# A minibinder against a helix and strand surface of MutT

A methionine sits on a helix of the target, a greasy side chain among glutamates, an arginine and a histidine, with strands and loops alongside. The protein is DNA mismatch repair protein MutT from the Patescibacteria group, and the binder was a helical miniprotein of 64 residues.

Target sequence: MFANNVCKIGIDCIGVGVGALISNEENKVFLALRSQKAKNERGKWEIPGGAVEFGETLEEALHREVMEEFGVTVSVIKRFNIVDNILPEEHQHWVAQTFLCRIVSGTPRNCELEKCDQIGWFSLEEAEQLPLALVTIDDIAILKSELQ

Starting binder: MSDKLTPEDLDFIGYLILYFEVVYGVDAEKVREALSEMTAEQVRELRKSFPEERIQEAVEEAFS

This is the structural model for those sequences.
């Protein structure tokens, strides 16, 4: 009956995503291990984030995602990086705006066990040894260069 | 460094709770745990990150 005109965000059109590069006072970053059930980059560590929904600003999406997934609020220090997240084997294309953030309230916990297998705080040296998602590789490299 | 929460701080917290719960539909227990026992410094830091007028308008629209 209905035509196949439903747009699958990130597949039939370019998706817009956000990511929270959360650092603490020890210069560790907060990362989450993507589930083996993920749509892409399975079993890789990443910064928190997700898709921007219709009607949200980028920062609103950021705040929603970190609250939904990890039960925290953050302050945004600055817009950090824009990444062309092109995943040809998964047939996905996203543009991701990342933000440098600090936790303001809450203690991070895994609120979405089906999407995330583990969470943790890592020094930049530790993070570089992990299998990282594409967006996270870029952000870690940039943050490391800024701290020198 | 000990500062007390002002009535304005408490009003902001109330709107922020409704914003997450009603506008975004986040689980109420999750929101309460994240926002409980904030210091005045934490509240004021969040006020810088969240545009109060946009929060208030969104919450009021959800109840209209």

All structures and binding outcomes here were computed by a model, and none was measured. Each candidate carried one change to the binder and was compared with the parent, the best design up to that point.

## The strand face around target Val104

Changing Leu46 to Val was predicted to weaken binding. From the binder's third helix, leucine had rested against target Thr73 and Val104. Valine kept only Val104, probably being too short to span both.

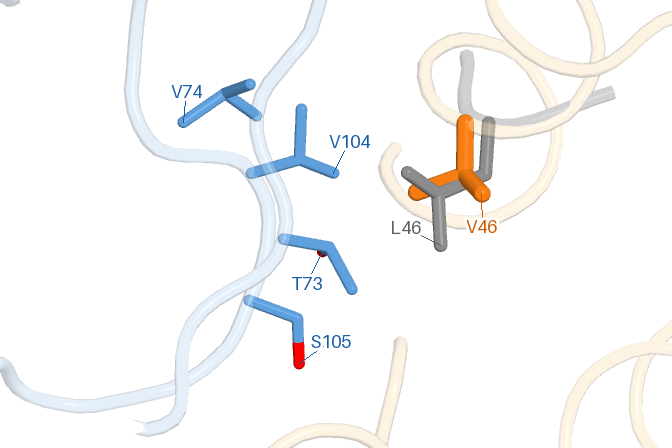
Leu46 to Val beside target Thr73, Val74, Val104 and Ser105, with the old side chain gray, the new one orange and the target's residues blue. Each close-up shows one of several predicted models, with close polar atoms joined by dashes; the discussion ignores those that don't recur across predictions.

According to the prediction, Gln42 to Ile made the binder far worse at holding the target. The glutamine, on the same helix, had lain against target Val104 and hydrogen-bonded to its backbone. An isoleucine side chain cannot make that bond, which may be why the model found no reliable placement for this candidate.

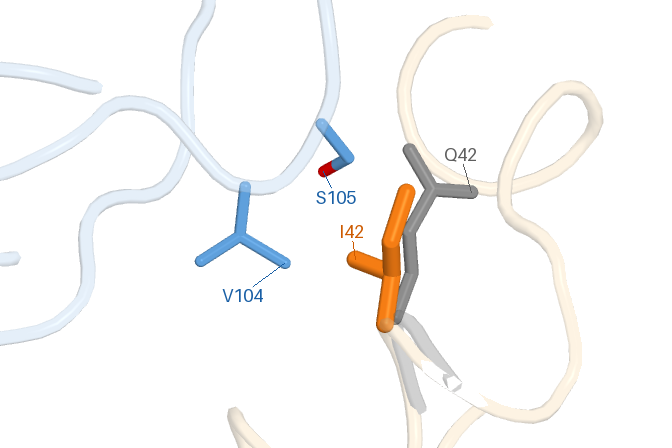
Gln42 to Ile, laid onto the parent's pose, near target Val104 and Ser105.

## Target Met67 and its surroundings

For Val26 to Met, the computed call was a large improvement. Valine, in the loop after the binder's first helix, had touched only target Met67. The longer, flexible methionine also reached Arg64 and Glu68, plausibly covering the nonpolar stems of those charged side chains. Elsewhere, binder Ser49 met target His63, and binder Glu45 lost its hydrogen bond to target Ser75. Met26 was carried forward.

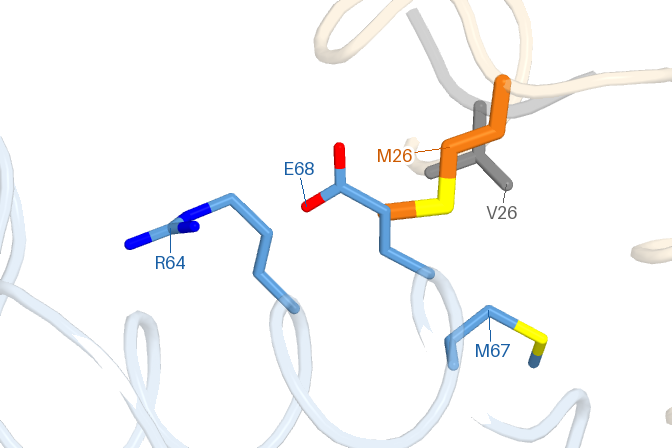
Val26 to Met with target Arg64, Met67 and Glu68.

Ala34 to Arg came out as a large predicted loss. This second-helix alanine had sat against target Met67, its backbone hydrogen-bonded to Ser105 and Gly106. Arginine added contact with Gly71 but lost the Gly106 bond and brought positive charge near target Arg109. Binder Lys30 also lost its hold on target Glu68, Gly71 and Cys111, so both crowding and repulsion may have contributed.

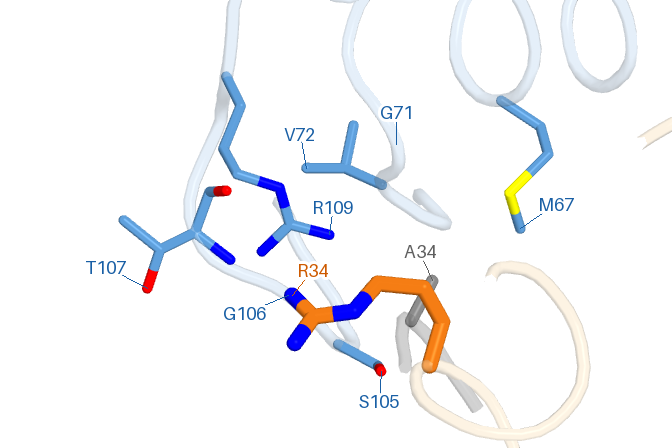
Ala34 to Arg among target Met67, Gly71, Ser105, Gly106 and Arg109.

Following Glu33 to Asp, modelled binding was essentially unaltered. The glutamate, also on the second helix, had formed a salt bridge with target Arg109, whereas the shorter aspartate made no lasting contact. The bridge apparently contributed little, and the parent was kept.

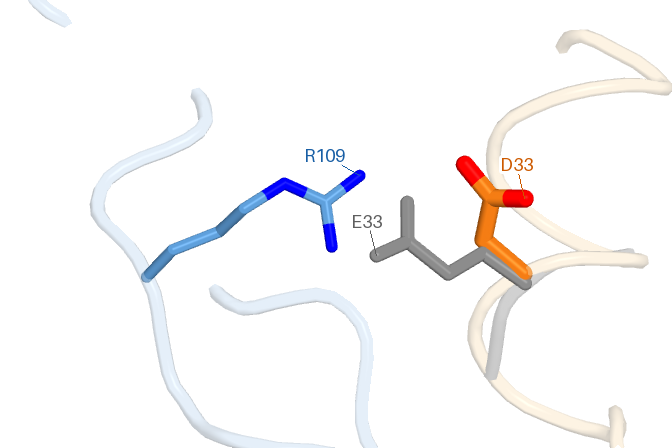
Glu33 to Asp opposite target Arg109.

The Phe20 to Val candidate was predicted to be a far weaker binder than the parent. The ring had extended from the first helix onto target Met67, and with valine the model could not settle on a binding arrangement. Aromatic rings pair well with methionine, and a small branched side chain probably left that surface uncovered.

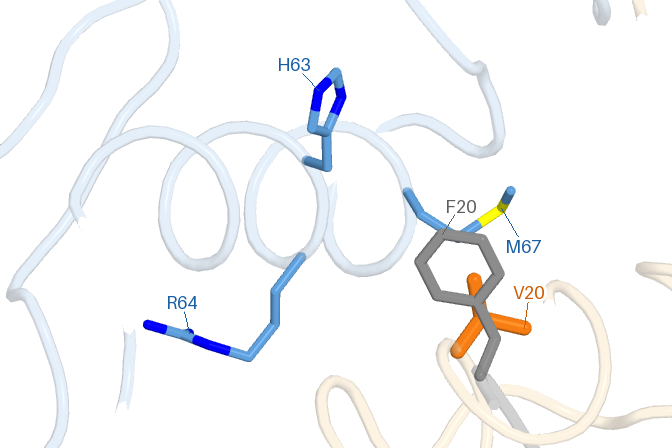
Phe20 to Val, laid onto the parent's pose, near target His63, Arg64 and Met67.

With Leu46 changed to Trp, the binder was expected to bind much worse. Leucine had fitted against target Thr73 and Val104, but this candidate gave no trustworthy complex. The indole was presumably too bulky for a place where valine had seemed too short.

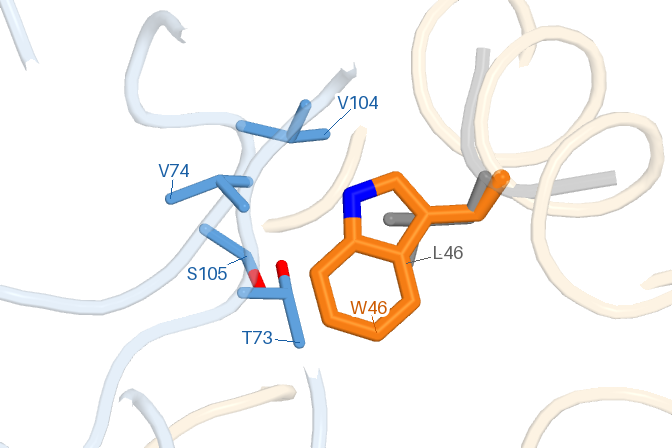
Leu46 to Trp, laid onto the parent's pose, beside target Thr73, Val74, Val104 and Ser105.

The model judged that Val31 to Leu left the binder far less able to hold the target. Valine, on the second helix, had only grazed target Met67. Leucine made fuller contact, as did binder Leu35, while binder Lys30 came away from target Gly71. These contacts do not explain so large a loss, though extra bulk may have disturbed the binder's own packing.

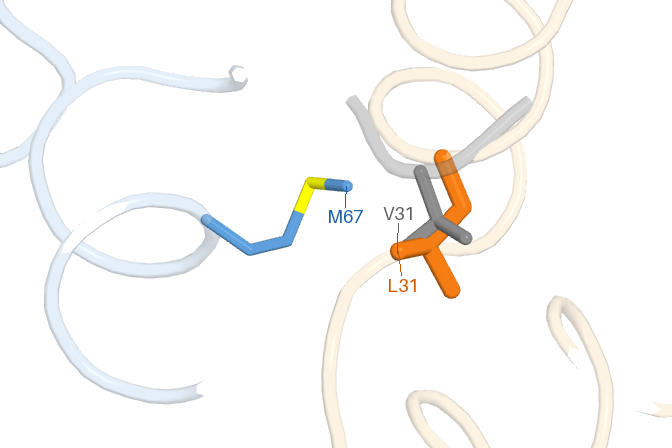
Val31 to Leu next to target Met67.

For Lys30 to Phe, the prediction was improved binding. The second-helix lysine had hydrogen-bonded to the backbone of target Glu68 and touched Gly71 and Cys111. Phenylalanine gave up the bond, kept the other contacts and added Met67 and Arg109. A flat ring probably suited the surface over the glycine well enough to repay the lost bond. Phe30 joined Met26 in the parent.

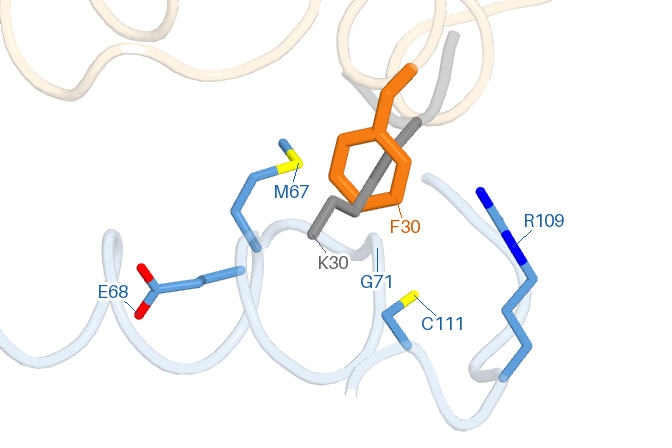
Lys30 to Phe with target Met67, Glu68, Gly71, Arg109 and Cys111.

## The acidic patch at target Glu56 and Glu60

Tyr19 to Phe registered as a predicted loss. This first-helix tyrosine had just brushed target Glu60, and phenylalanine made no persistent contact. The hydroxyl may have suited the acidic surroundings, but such a faint contact is a thin explanation.

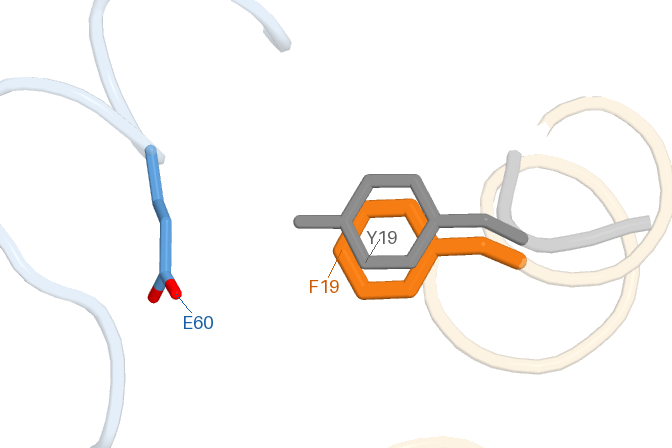
Tyr19 to Phe near target Glu60.

After Tyr24 was changed to Gly, computed binding fell sharply. The tyrosine, on the first helix, had hydrogen-bonded to target Glu56 and lain against both Glu56 and Arg64. Glycine scarcely reached Arg64 and Glu68. Farther off, binder Ala34 lost its bond to target Gly106, and binder Leu46 left target Val104. Removing the ring, and perhaps loosening the helix, seems to have shifted the wider interface.

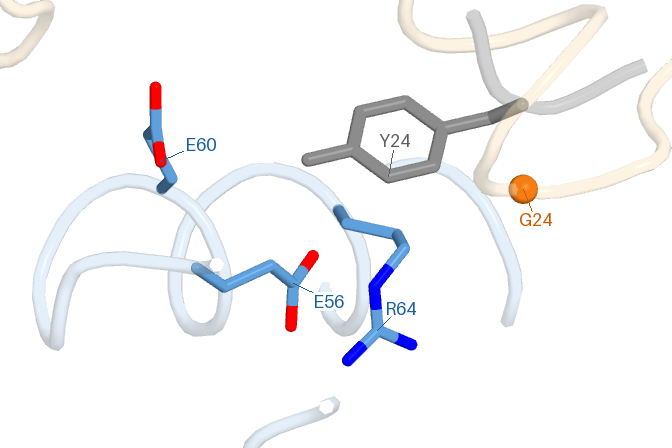
Tyr24 to Gly with target Glu56, Glu60 and Arg64.

The Ala58 to Arg candidate was a stronger predicted binder than the parent. Alanine, on the fourth helix, had made no sustained contact with the target. Arginine reached target Glu60 and formed a salt bridge, while binder Arg54 regained a hydrogen bond to the backbone of target Gly55. Added positive charge plausibly suited this acidic patch, and Arg58 was carried forward.

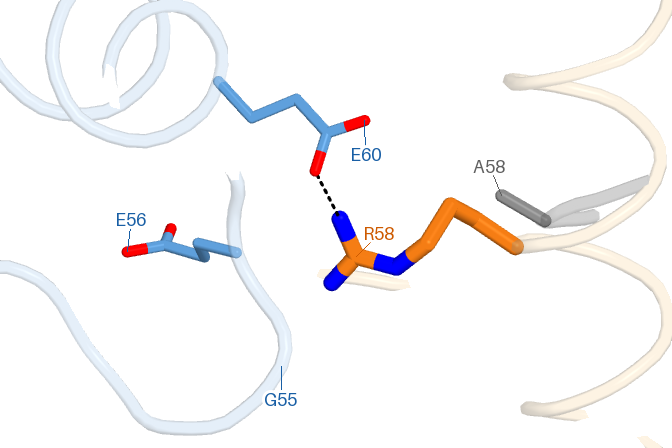
Ala58 to Arg facing target Gly55, Glu56 and Glu60.

## The strand face and the charged edges

With Glu45 changed to Leu, the binder was expected to bind about equally well. The third-helix glutamate had leaned on target Val104, and leucine did the same, with no evident benefit from being more hydrophobic. The parent stayed.

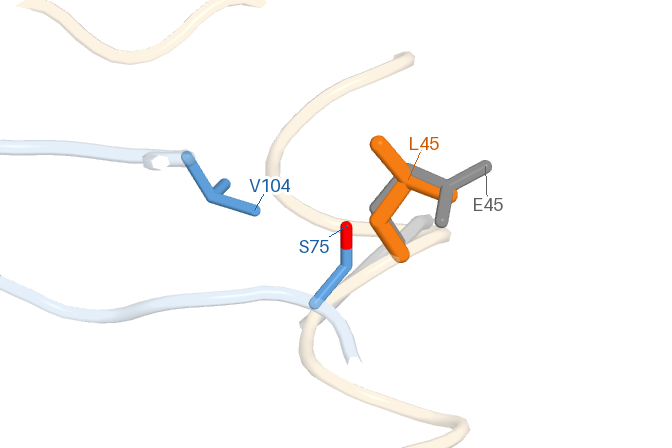
Glu45 to Leu beside target Ser75 and Val104.

By the prediction, Glu45 to Gln made the binder no better or worse. Glutamine likewise kept the contact with target Val104. Acidic, neutral polar and nonpolar side chains had all served here, suggesting that charge mattered little. Glu45 was retained.

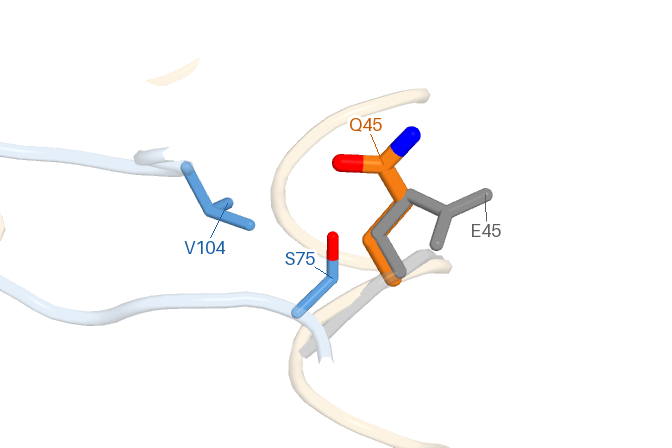
Glu45 to Gln beside target Ser75 and Val104.

For Leu46 to Ile, the computed call was weaker binding. Like valine, isoleucine held target Val104 but lost Thr73. Since it matches leucine in size, shape seems to have mattered as well: branching next to the backbone probably put the bulk in a less useful place.

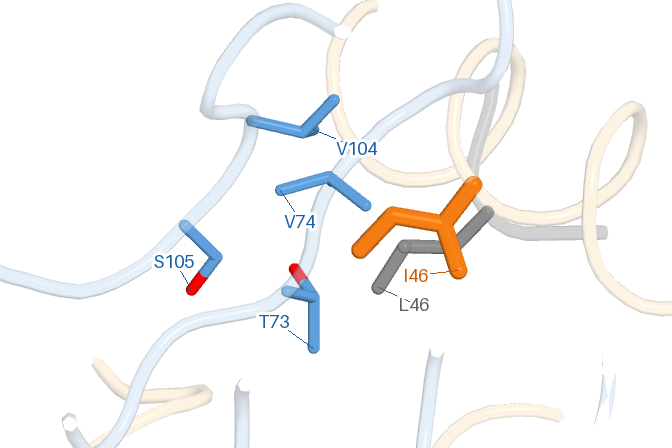
Leu46 to Ile beside target Thr73, Val74, Val104 and Ser105.

Glu33 to Gln was neutral in the model. The salt bridge to target Arg109 gave way to a glancing contact. Together with the aspartate result, this suggested that the bridge was dispensable, and the parent was unchanged.

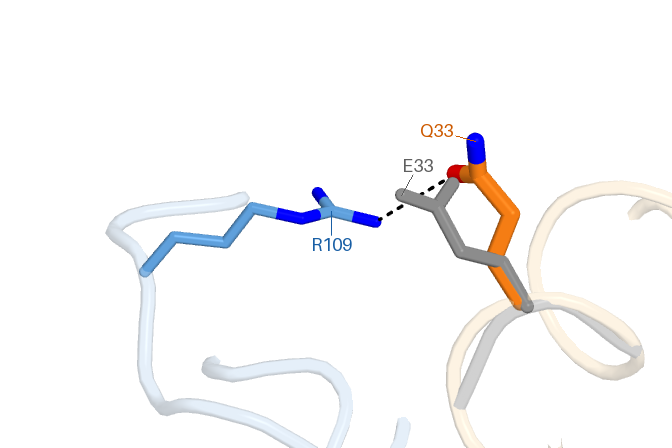
Glu33 to Gln opposite target Arg109.

Following Arg54 to Met, predicted binding was reduced. From the fourth helix, arginine had hydrogen-bonded to the backbone of target Gly55 and formed a salt bridge with Glu60. Methionine only skimmed Glu60. It offered length without charge or hydrogen-bond donors, which were probably what this spot needed.

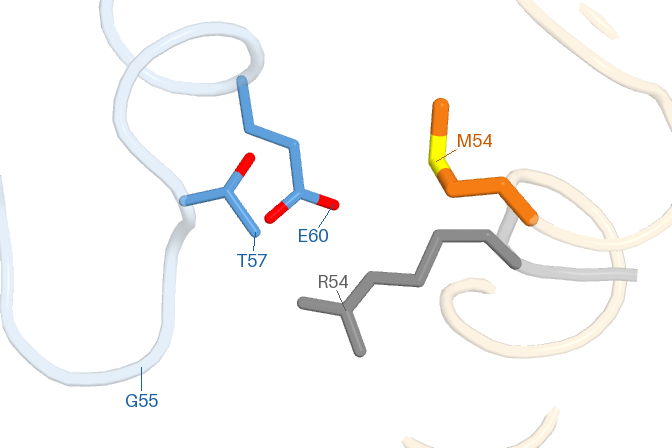
Arg54 to Met with target Gly55, Thr57 and Glu60.

## The complete interface

The best design combined Val26 to Met, Lys30 to Phe and Ala58 to Arg. It was predicted to bind far better than the starting design, with a confidently modelled interface.

Final binder: MSDKLTPEDLDFIGYLILYFEVVYGMDAEFVREALSEMTAEQVRELRKSFPEERIQERVEEAFS

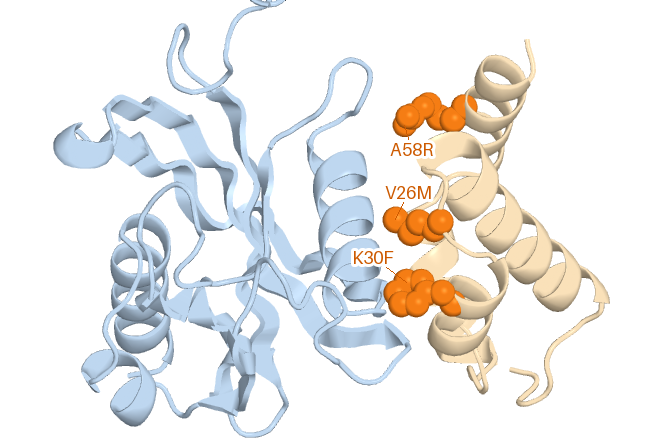
The whole final complex, with the target pale blue, the binder pale orange and the side chains that differ from the start as orange spheres.

## What this target wants from a binder

The predictions favored a nonpolar cover over target Met67, made of aromatic rings at binder positions 20 and 30, methionine at 26 and a small alanine at 34, whose backbone bonded to target Ser105 and Gly106. On the strand face, they favored glutamine at 42 for the backbone of target Val104, and leucine at 46 to span Thr73 and Val104. At the acidic patch, they favored tyrosine at 24 against target Glu56 and Arg64, arginines at 54 and 58 for Glu60, and keeping tyrosine at 19.

The models disfavored extra bulk at binder positions 31 and 34, positive charge from 34 near target Arg109, beta-branched or oversized side chains at 46, and removing the rings at 20 or 24. Nonpolar replacements at 42 and 54 also fared worse. Positions 33 and 45 tolerated every substitution tried, so a modelled contact, even a salt bridge, did not always mean a contribution to predicted binding.